# Nanobody variants against UPF0342 protein GX480_00600

The target is UPF0342 protein GX480_00600, from Clostridia.

Target sequence: MNLYDHAHNLARALKESSEYKGLLEAKKKLEADPKNKEMLLDFRRCQWEMEKAKAFRKEIDELTERRMSQLAELVSANPTIQNYLMAEFRFGQVMADIQKILSDAVSEWFKSAAEFVVEDEE

Starting nanobody, numbered sequentially rather than by an antibody scheme: QVQLVESGGGLVQAGGSLRLSCAASGRTFSLYIMAWFRRAPGKEREFVAAIELSFGMGYYTDSVKGRFTISRDHAKNTVSLQMNSLRPEDTAVYYCAAYRRLGFGILLIDSWGQGTRVTVSA

Predicted structure:
Amino acid sequence: MNLYDHAHNLARALKESSEYKGLLEAKKKLEADPKNKEMLLDFRRCQWEMEKAKAFRKEIDELTERRMSQLAELVSANPTIQNYLMAEFRFGQVMADIQKILSDAVSEWFKSAAEFVVEDEE
Amino acid sequence: QVQLVESGGGLVQAGGSLRLSCAASGRTFSLYIMAWFRRAPGKEREFVAAIELSFGMGYYTDSVKGRFTISRDHAKNTVSLQMNSLRPEDTAVYYCAAYRRLGFGILLIDSWGQGTRVTVSA
Repeated sequence: MNLYDHAHNLARALKESSEYKGLLEAKKKLEADPKNKEMLLDFRRCQWEMEKAKAFRKEIDELTERRMSQLAELVSANPTIQNYLMAEFRFGQVMADIQKILSDAVSEWFKSAAEFVVEDEE
Repeated sequence: QVQLVESGGGLVQAGGSLRLSCAASGRTFSLYIMAWFRRAPGKEREFVAAIELSFGMGYYTDSVKGRFTISRDHAKNTVSLQMNSLRPEDTAVYYCAAYRRLGFGILLIDSWGQGTRVTVSA
């Protein structure tokens, strides 16, 4: 079996995984009520703003922080959104594990690339 | 890379409680989620609980909901797992893991701790 046959087998196993099926089911339930989908999108925008503020060391004004926290509480209390976020994390964790397996197998490649980049950045 | 140090494991009788801690040090500013996994003898590692670090939203596997609580101390870069109503089935080595996010929705594993042993006697 060649390299790409193995890659296709992995892709098939991912599609059949309980984590992927659970994500698709949770997404379907989330999208069944447009208000839940809108609330999640608003929460995602808040997460993005918080990440930008941290990366650029910017302050978020007090009123905006309060609104973000209130939205996070509403998201936390919504079982449909919570089930989706849980399913998204579980599938994301599966993908992270696979990525780690792959990167470990070719660790010598990453070591060589890092050595060349470090010399250029001096 | 983040170094993770677990603590708080030990021996406890069924019905008892333990509090695990995971202290993160190093480049902690980009961490997105910290999680607890466990490995029971003869079993594969399984997800227990996770916490999203910007807003403190917690996620739990079904078998621990209502009994375990994950929380964070943002100032100390510490995540705790309060384990109540412990059962012999909770006996395992508990591992802390830290994740970063690359782009929207892609998790990257940053590091694992070395584990702390929890034994629940009948």

Every structure and binding outcome here is a prediction, with no measurement behind it.

## CDR2 and the residues facing target Phe89

The first variant carries F55V in CDR2, and in the predictions it looks like a wash. The binder's Phe55 lies against target Phe43, Gln47, Met50, Met68 and Ala72. Valine loses Met50 and Ala72 but keeps the rest, while binder Glu52 gains a salt bridge to target Arg44 and binder Ser54 settles against target Glu51. These gains may offset the smaller hydrophobic surface. The starting design remains the running best.

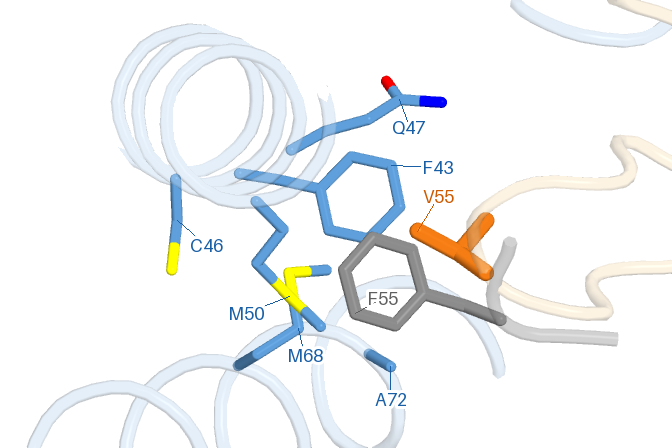
F55V beside target Phe43, Gln47, Met50 and Met68, with the old side chain gray, the new one orange and target residues blue. Each close-up shows one of several predicted models, with close polar atoms joined by dashes; the description keeps to bonds found in a majority of the models.

With I33F and M57T together, computed affinity falls far below that of the running best. Before the swaps, binder Ile33 rests on target Phe89, and binder Met57 reaches target Phe43, Val75 and Ser76. The variant cannot be placed reliably. A bulky ring may crowd Phe89, or threonine may be too short to replace methionine, but the effects cannot be separated.

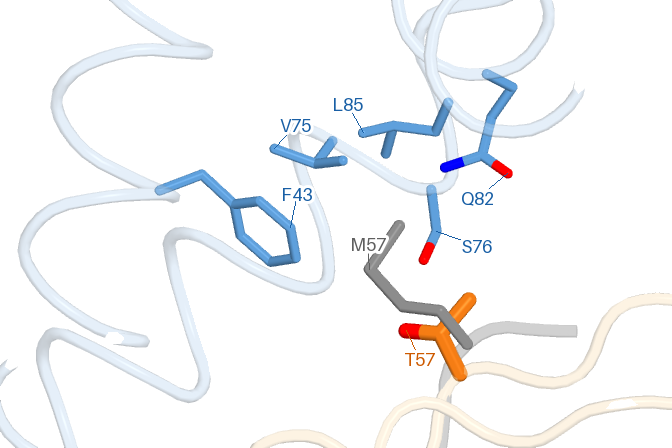
M57T with target Phe43, Val75 and Ser76.

A35S leaves the nanobody an equally good binder, by prediction. Its Ala35, in CDR1, only grazes target Phe89, and serine grazes both Phe89 and Gln93. A salt bridge also appears between binder Arg45 and target Asp97, without lifting the ranking. There seems to be room for a hydroxyl here, but the swap is not kept.

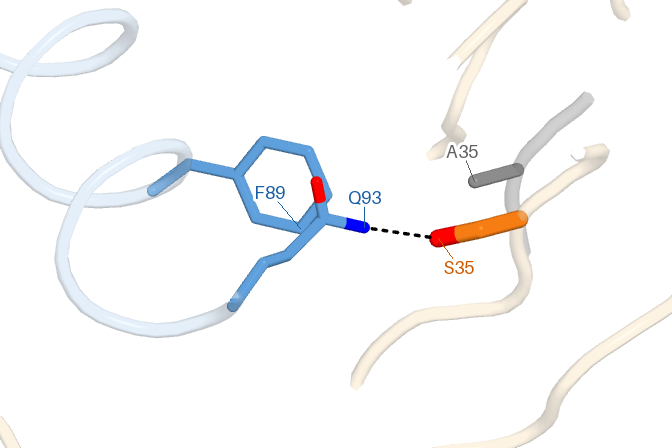
A35S with target Phe89 and Gln93.

## The CDR2 and CDR3 contacts

With M57D and Y99H, the binder is predicted to rank far below the running best. Its Met57 normally meets target Phe43, Val75 and Ser76, and its Tyr99 covers target Ala96. No dependable pose emerges. Burying aspartate's charge in a largely nonpolar patch is a plausible cost, though the smaller histidine could also contribute.

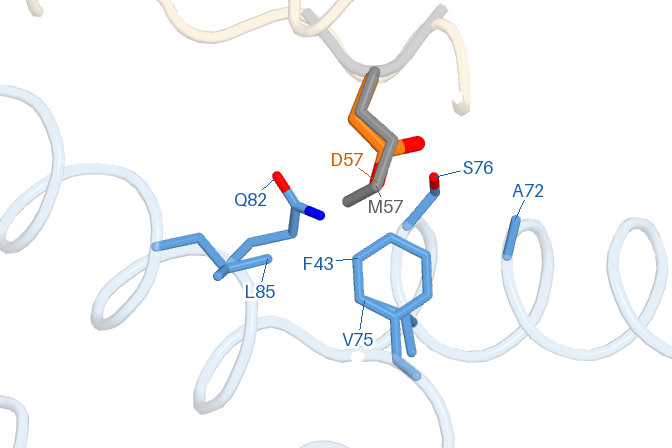
M57D laid onto the earlier design's pose, with target Phe43, Val75 and Ser76.

For R101H with L107F, the computed binding verdict is strongly unfavorable. Binder Arg101 forms a salt bridge with target Glu51 despite the nearby positive charge of target Arg44, and binder Leu107 fits against target Phe89 and Gly92. The new contacts are uncertain. Histidine, shorter and mostly neutral, would probably lose the bridge, and phenylalanine may be too large to sit so close to the helix.

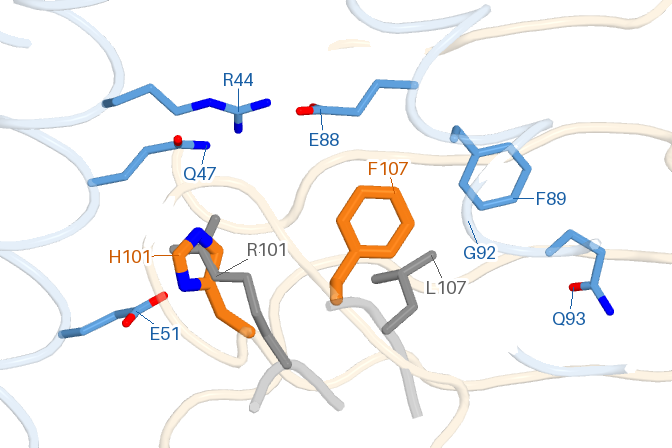
R101H and L107F with target Arg44, Glu51, Phe89 and Gly92.

If F55Y with L107T is tested, it is expected to come out far behind the running best. The model finds no convincing arrangement. Tyrosine adds a hydroxyl where binder Phe55 meets target Phe43, Met50 and Met68, while threonine offers less nonpolar surface than leucine to target Phe89 and Gly92. Either swap could spoil a hydrophobic contact.

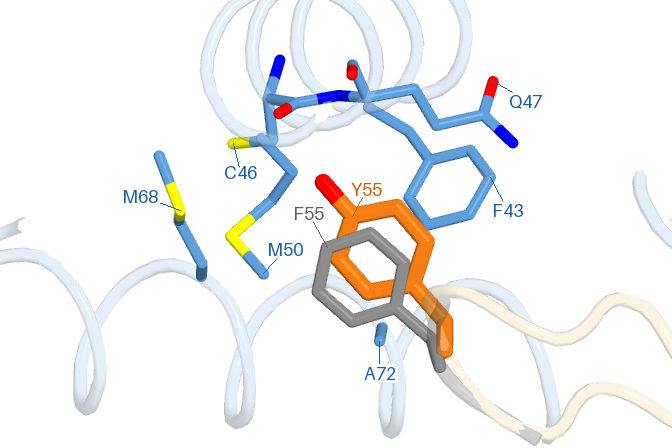
F55Y laid onto the earlier design's pose, with target Phe43, Met50 and Met68.

The F104Q variant looks like an even trade in the model. Binder Phe104 leans on target Arg44, whereas glutamine makes no lasting contact with the target. An aromatic ring can pair well with arginine, but this one appears dispensable. The running best keeps its phenylalanine.

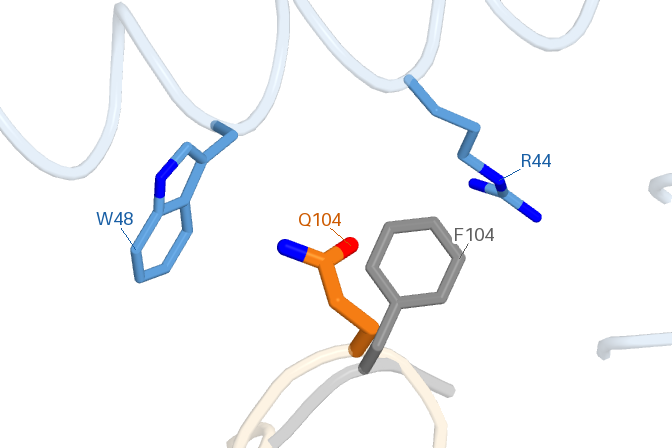
F104Q with target Arg44 and Trp48.

In silico, the affinity of the variant with S54M and Y99S drops steeply relative to the running best. Binder Ser54 only brushes target Lys54, while binder Tyr99 lies on target Ala96. Neither replacement can be positioned with confidence. Removing the ring may leave a gap, and methionine may not fit where serine does.

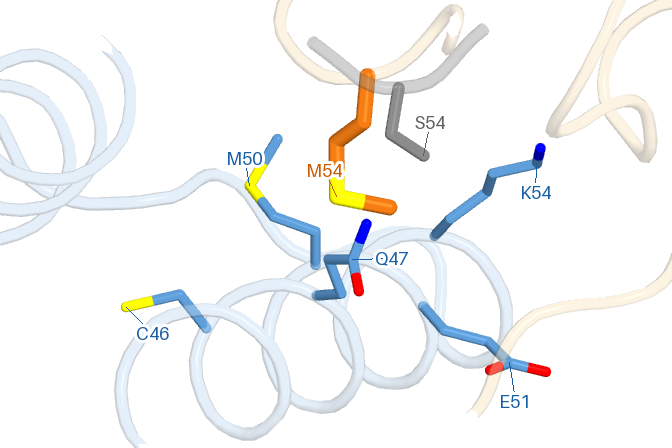
S54M with target Met50, Glu51 and Lys54.

Pairing S54V with R101H leaves a much weaker predicted binder, with no trustworthy pose. At stake are binder Ser54's light touch on target Lys54 and binder Arg101's salt bridge to target Glu51. Both variants containing R101H fare badly, which suggests the bridge matters, but each has another swap that could be responsible.

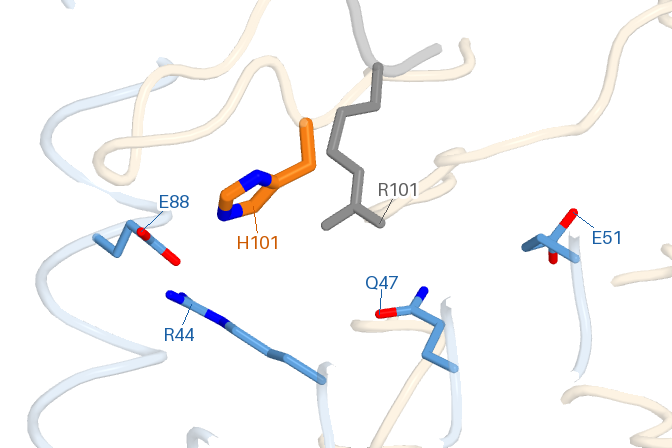
R101H with target Arg44, Gln47 and Glu51.

## The target helix from Phe89 to Lys100

With L107Y, the binder likely ranks below the running best in modelled binding. Its Leu107 sits against target Phe89 and Gly92, and tyrosine's placement is unresolved. Glycine leaves a shallow hollow on a helix, which may suit leucine better than a long, rigid ring with a polar tip.

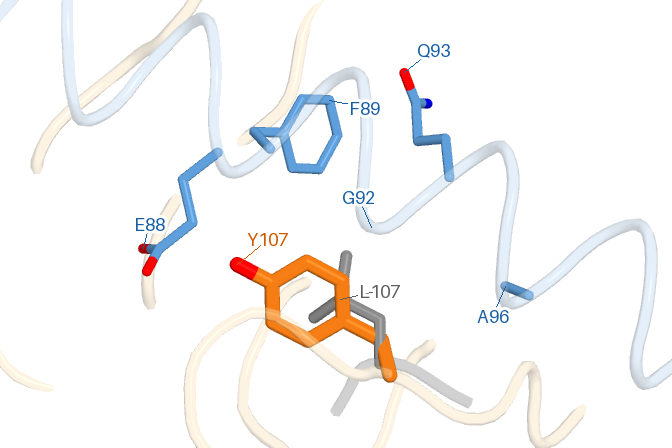
L107Y with target Phe89, Gly92 and Gln93.

For A50V, the predicted binding verdict is unfavorable. Binder Ala50 is in direct contact with target Phe89, and the valine variant has no reliable pose. Valine is also nonpolar, so its extra branched bulk is the likely problem.

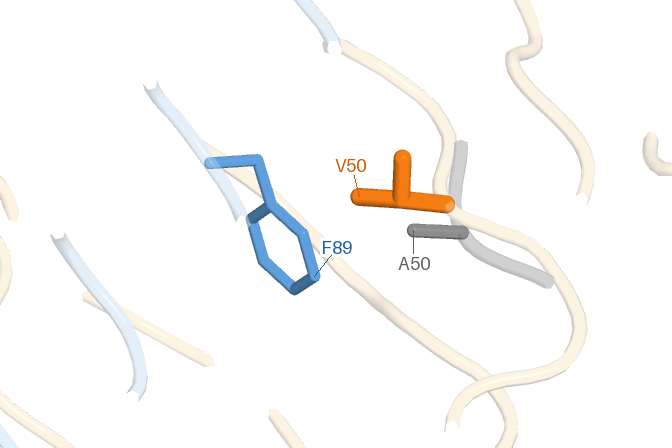
A50V with target Phe89.

If I33V with I109W is tested, it is predicted to finish behind the running best. Binder Ile33 contacts target Phe89, and binder Ile109 lies along target Lys100. With the new geometry uncertain, trimming the first contact and overfilling the second are both possible explanations. The starting design is still the running best.

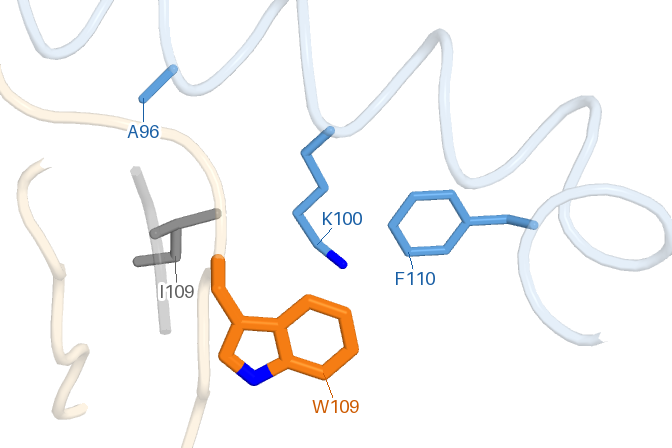
I109W with target Ala96, Lys100 and Phe110.

## CDR2 beside target Phe43 and Gln82

The variant combining F55V and G58T looks like an improvement in the predictions. Binder Val55 again holds target Phe43, Gln47 and Met68 while giving up Met50 and Ala72. Where binder Gly58 hardly reaches target Gln82, Thr58 makes a backbone hydrogen bond to it. Binder Leu31 also gains contact with target Glu51 and Ala55, although binder Glu52 now sits near the like charge of Glu51.

Since F55V alone is neutral, G58T appears to make the difference, at least alongside valine. Threonine is less flexible than glycine and may steady the backbone for that bond. Both swaps pass into the new running best.

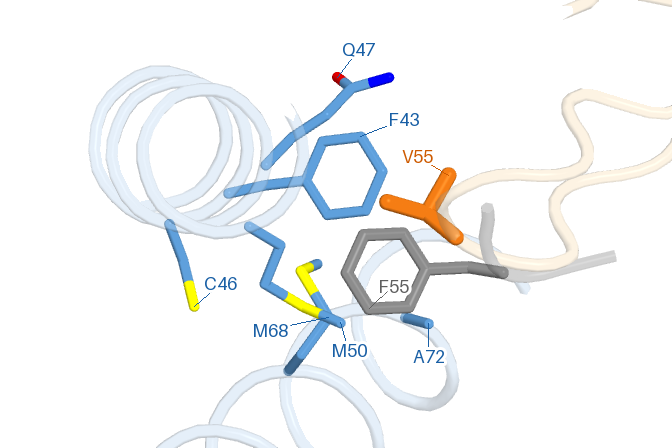
F55V with target Phe43, Gln47, Met50, Met68 and Ala72.

## Around target Ala96 and Glu51

Y99N sends computed affinity far below that of the new running best. In that design, binder Tyr99 lies across target Gln93 and Ala96 and hydrogen bonds to target Asp97. The asparagine variant has no settled pose. Asparagine can form hydrogen bonds but probably lacks the reach and surface needed here. This lone swap suggests that losing tyrosine also contributes to the earlier results with Y99H and Y99S.

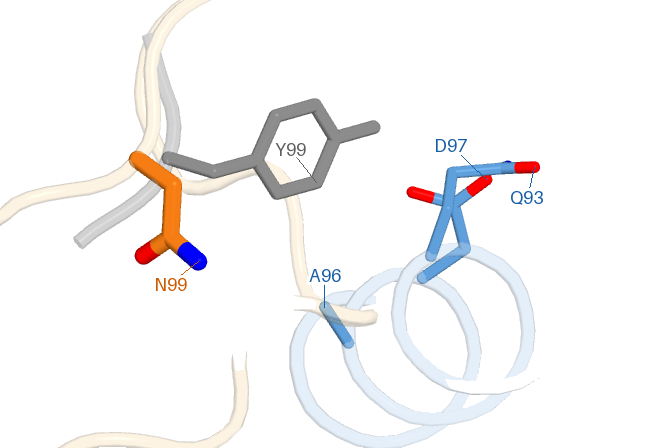
Y99N laid onto the earlier design's pose, with target Gln93, Ala96 and Asp97.

With L31A and E52D, the binder is expected to rank far below the running best. Its Leu31 rests on target Glu51 and Ala55, whereas alanine keeps no consistent contact. Its Glu52 makes a salt bridge with target Arg44 and a hydrogen bond with target Gln47, whereas aspartate only skims Gln47. Both replacements seem too short, though neither is tried alone.

The losses also spread. Binder Phe47 leaves target Arg90, binder Met57 leaves target Ala72, and binder Ser54 loses its backbone hydrogen bond to target Lys54. Neither swap is kept.

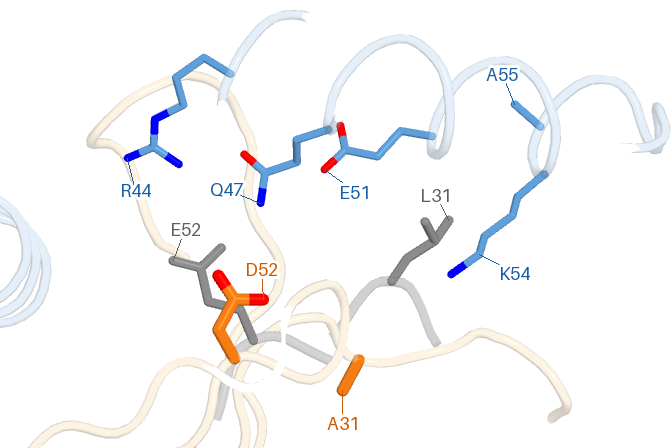
L31A and E52D with target Arg44, Gln47, Glu51 and Ala55.

L108E makes the nanobody a stronger predicted binder and gives a new running best. Binder Leu108 only grazes target Ala96 and Gln99. Glutamate keeps just the light touch on Ala96, and binder Ile109 loses its contact with that residue. The contacts do not explain the gain. A charged side chain may simply suit this peripheral position better than leucine.

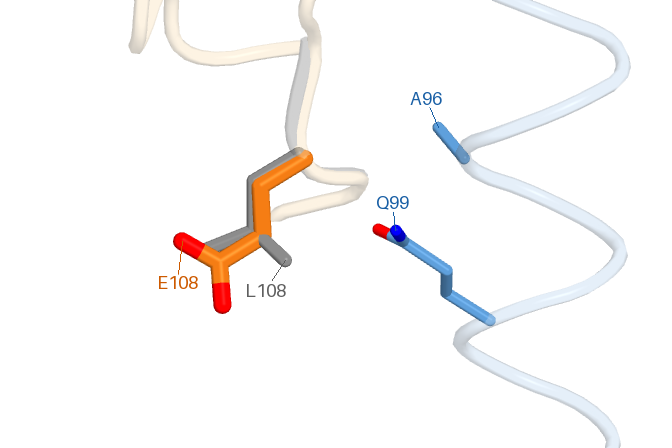
L108E with target Ala96 and Gln99.

## The whole interface

The best design overall carries F55V, G58T and L108E. It ranks far above the start in predicted binding, and its interface is modelled with moderate confidence.

Final sequence: QVQLVESGGGLVQAGGSLRLSCAASGRTFSLYIMAWFRRAPGKEREFVAAIELSVGMTYYTDSVKGRFTISRDHAKNTVSLQMNSLRPEDTAVYYCAAYRRLGFGILEIDSWGQGTRVTVSA

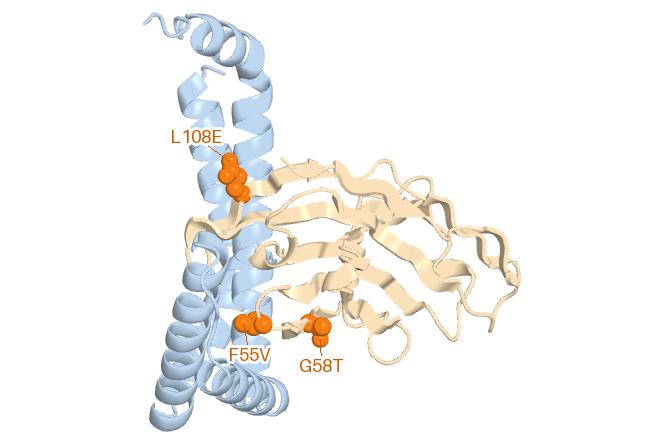
The whole final complex, with the target pale blue, the binder pale orange and the side chains that differ from the start as orange spheres.

The predictions favor a close hydrophobic fit around target Phe89, supplied by binder Ile33, Phe47, Ala50, Tyr59 and Leu107. Alanine at 50 and leucine at 107 both outrank the bulkier residues tried. Farther along that helix, they favor tyrosine at binder position 99, spanning target Gln93 and Ala96 and reaching Asp97.

Near target Phe43, the preference is for nonpolar binder residues, with valine or phenylalanine at 55 and methionine at 57. Threonine at 58 helps alongside Val55. Around target Gln47 and Glu51, the better designs keep the reach of binder Leu31, Glu52 and Arg101, although the evidence for these and for Met57 comes only from paired swaps. Binder positions 35 and 104 tolerate the polar residues tried, and 108 prefers glutamate to leucine.

The predictions argue against adding bulk beside target Phe89, shortening binder Tyr99 and, less certainly, putting polar or charged groups against the patch around target Phe43.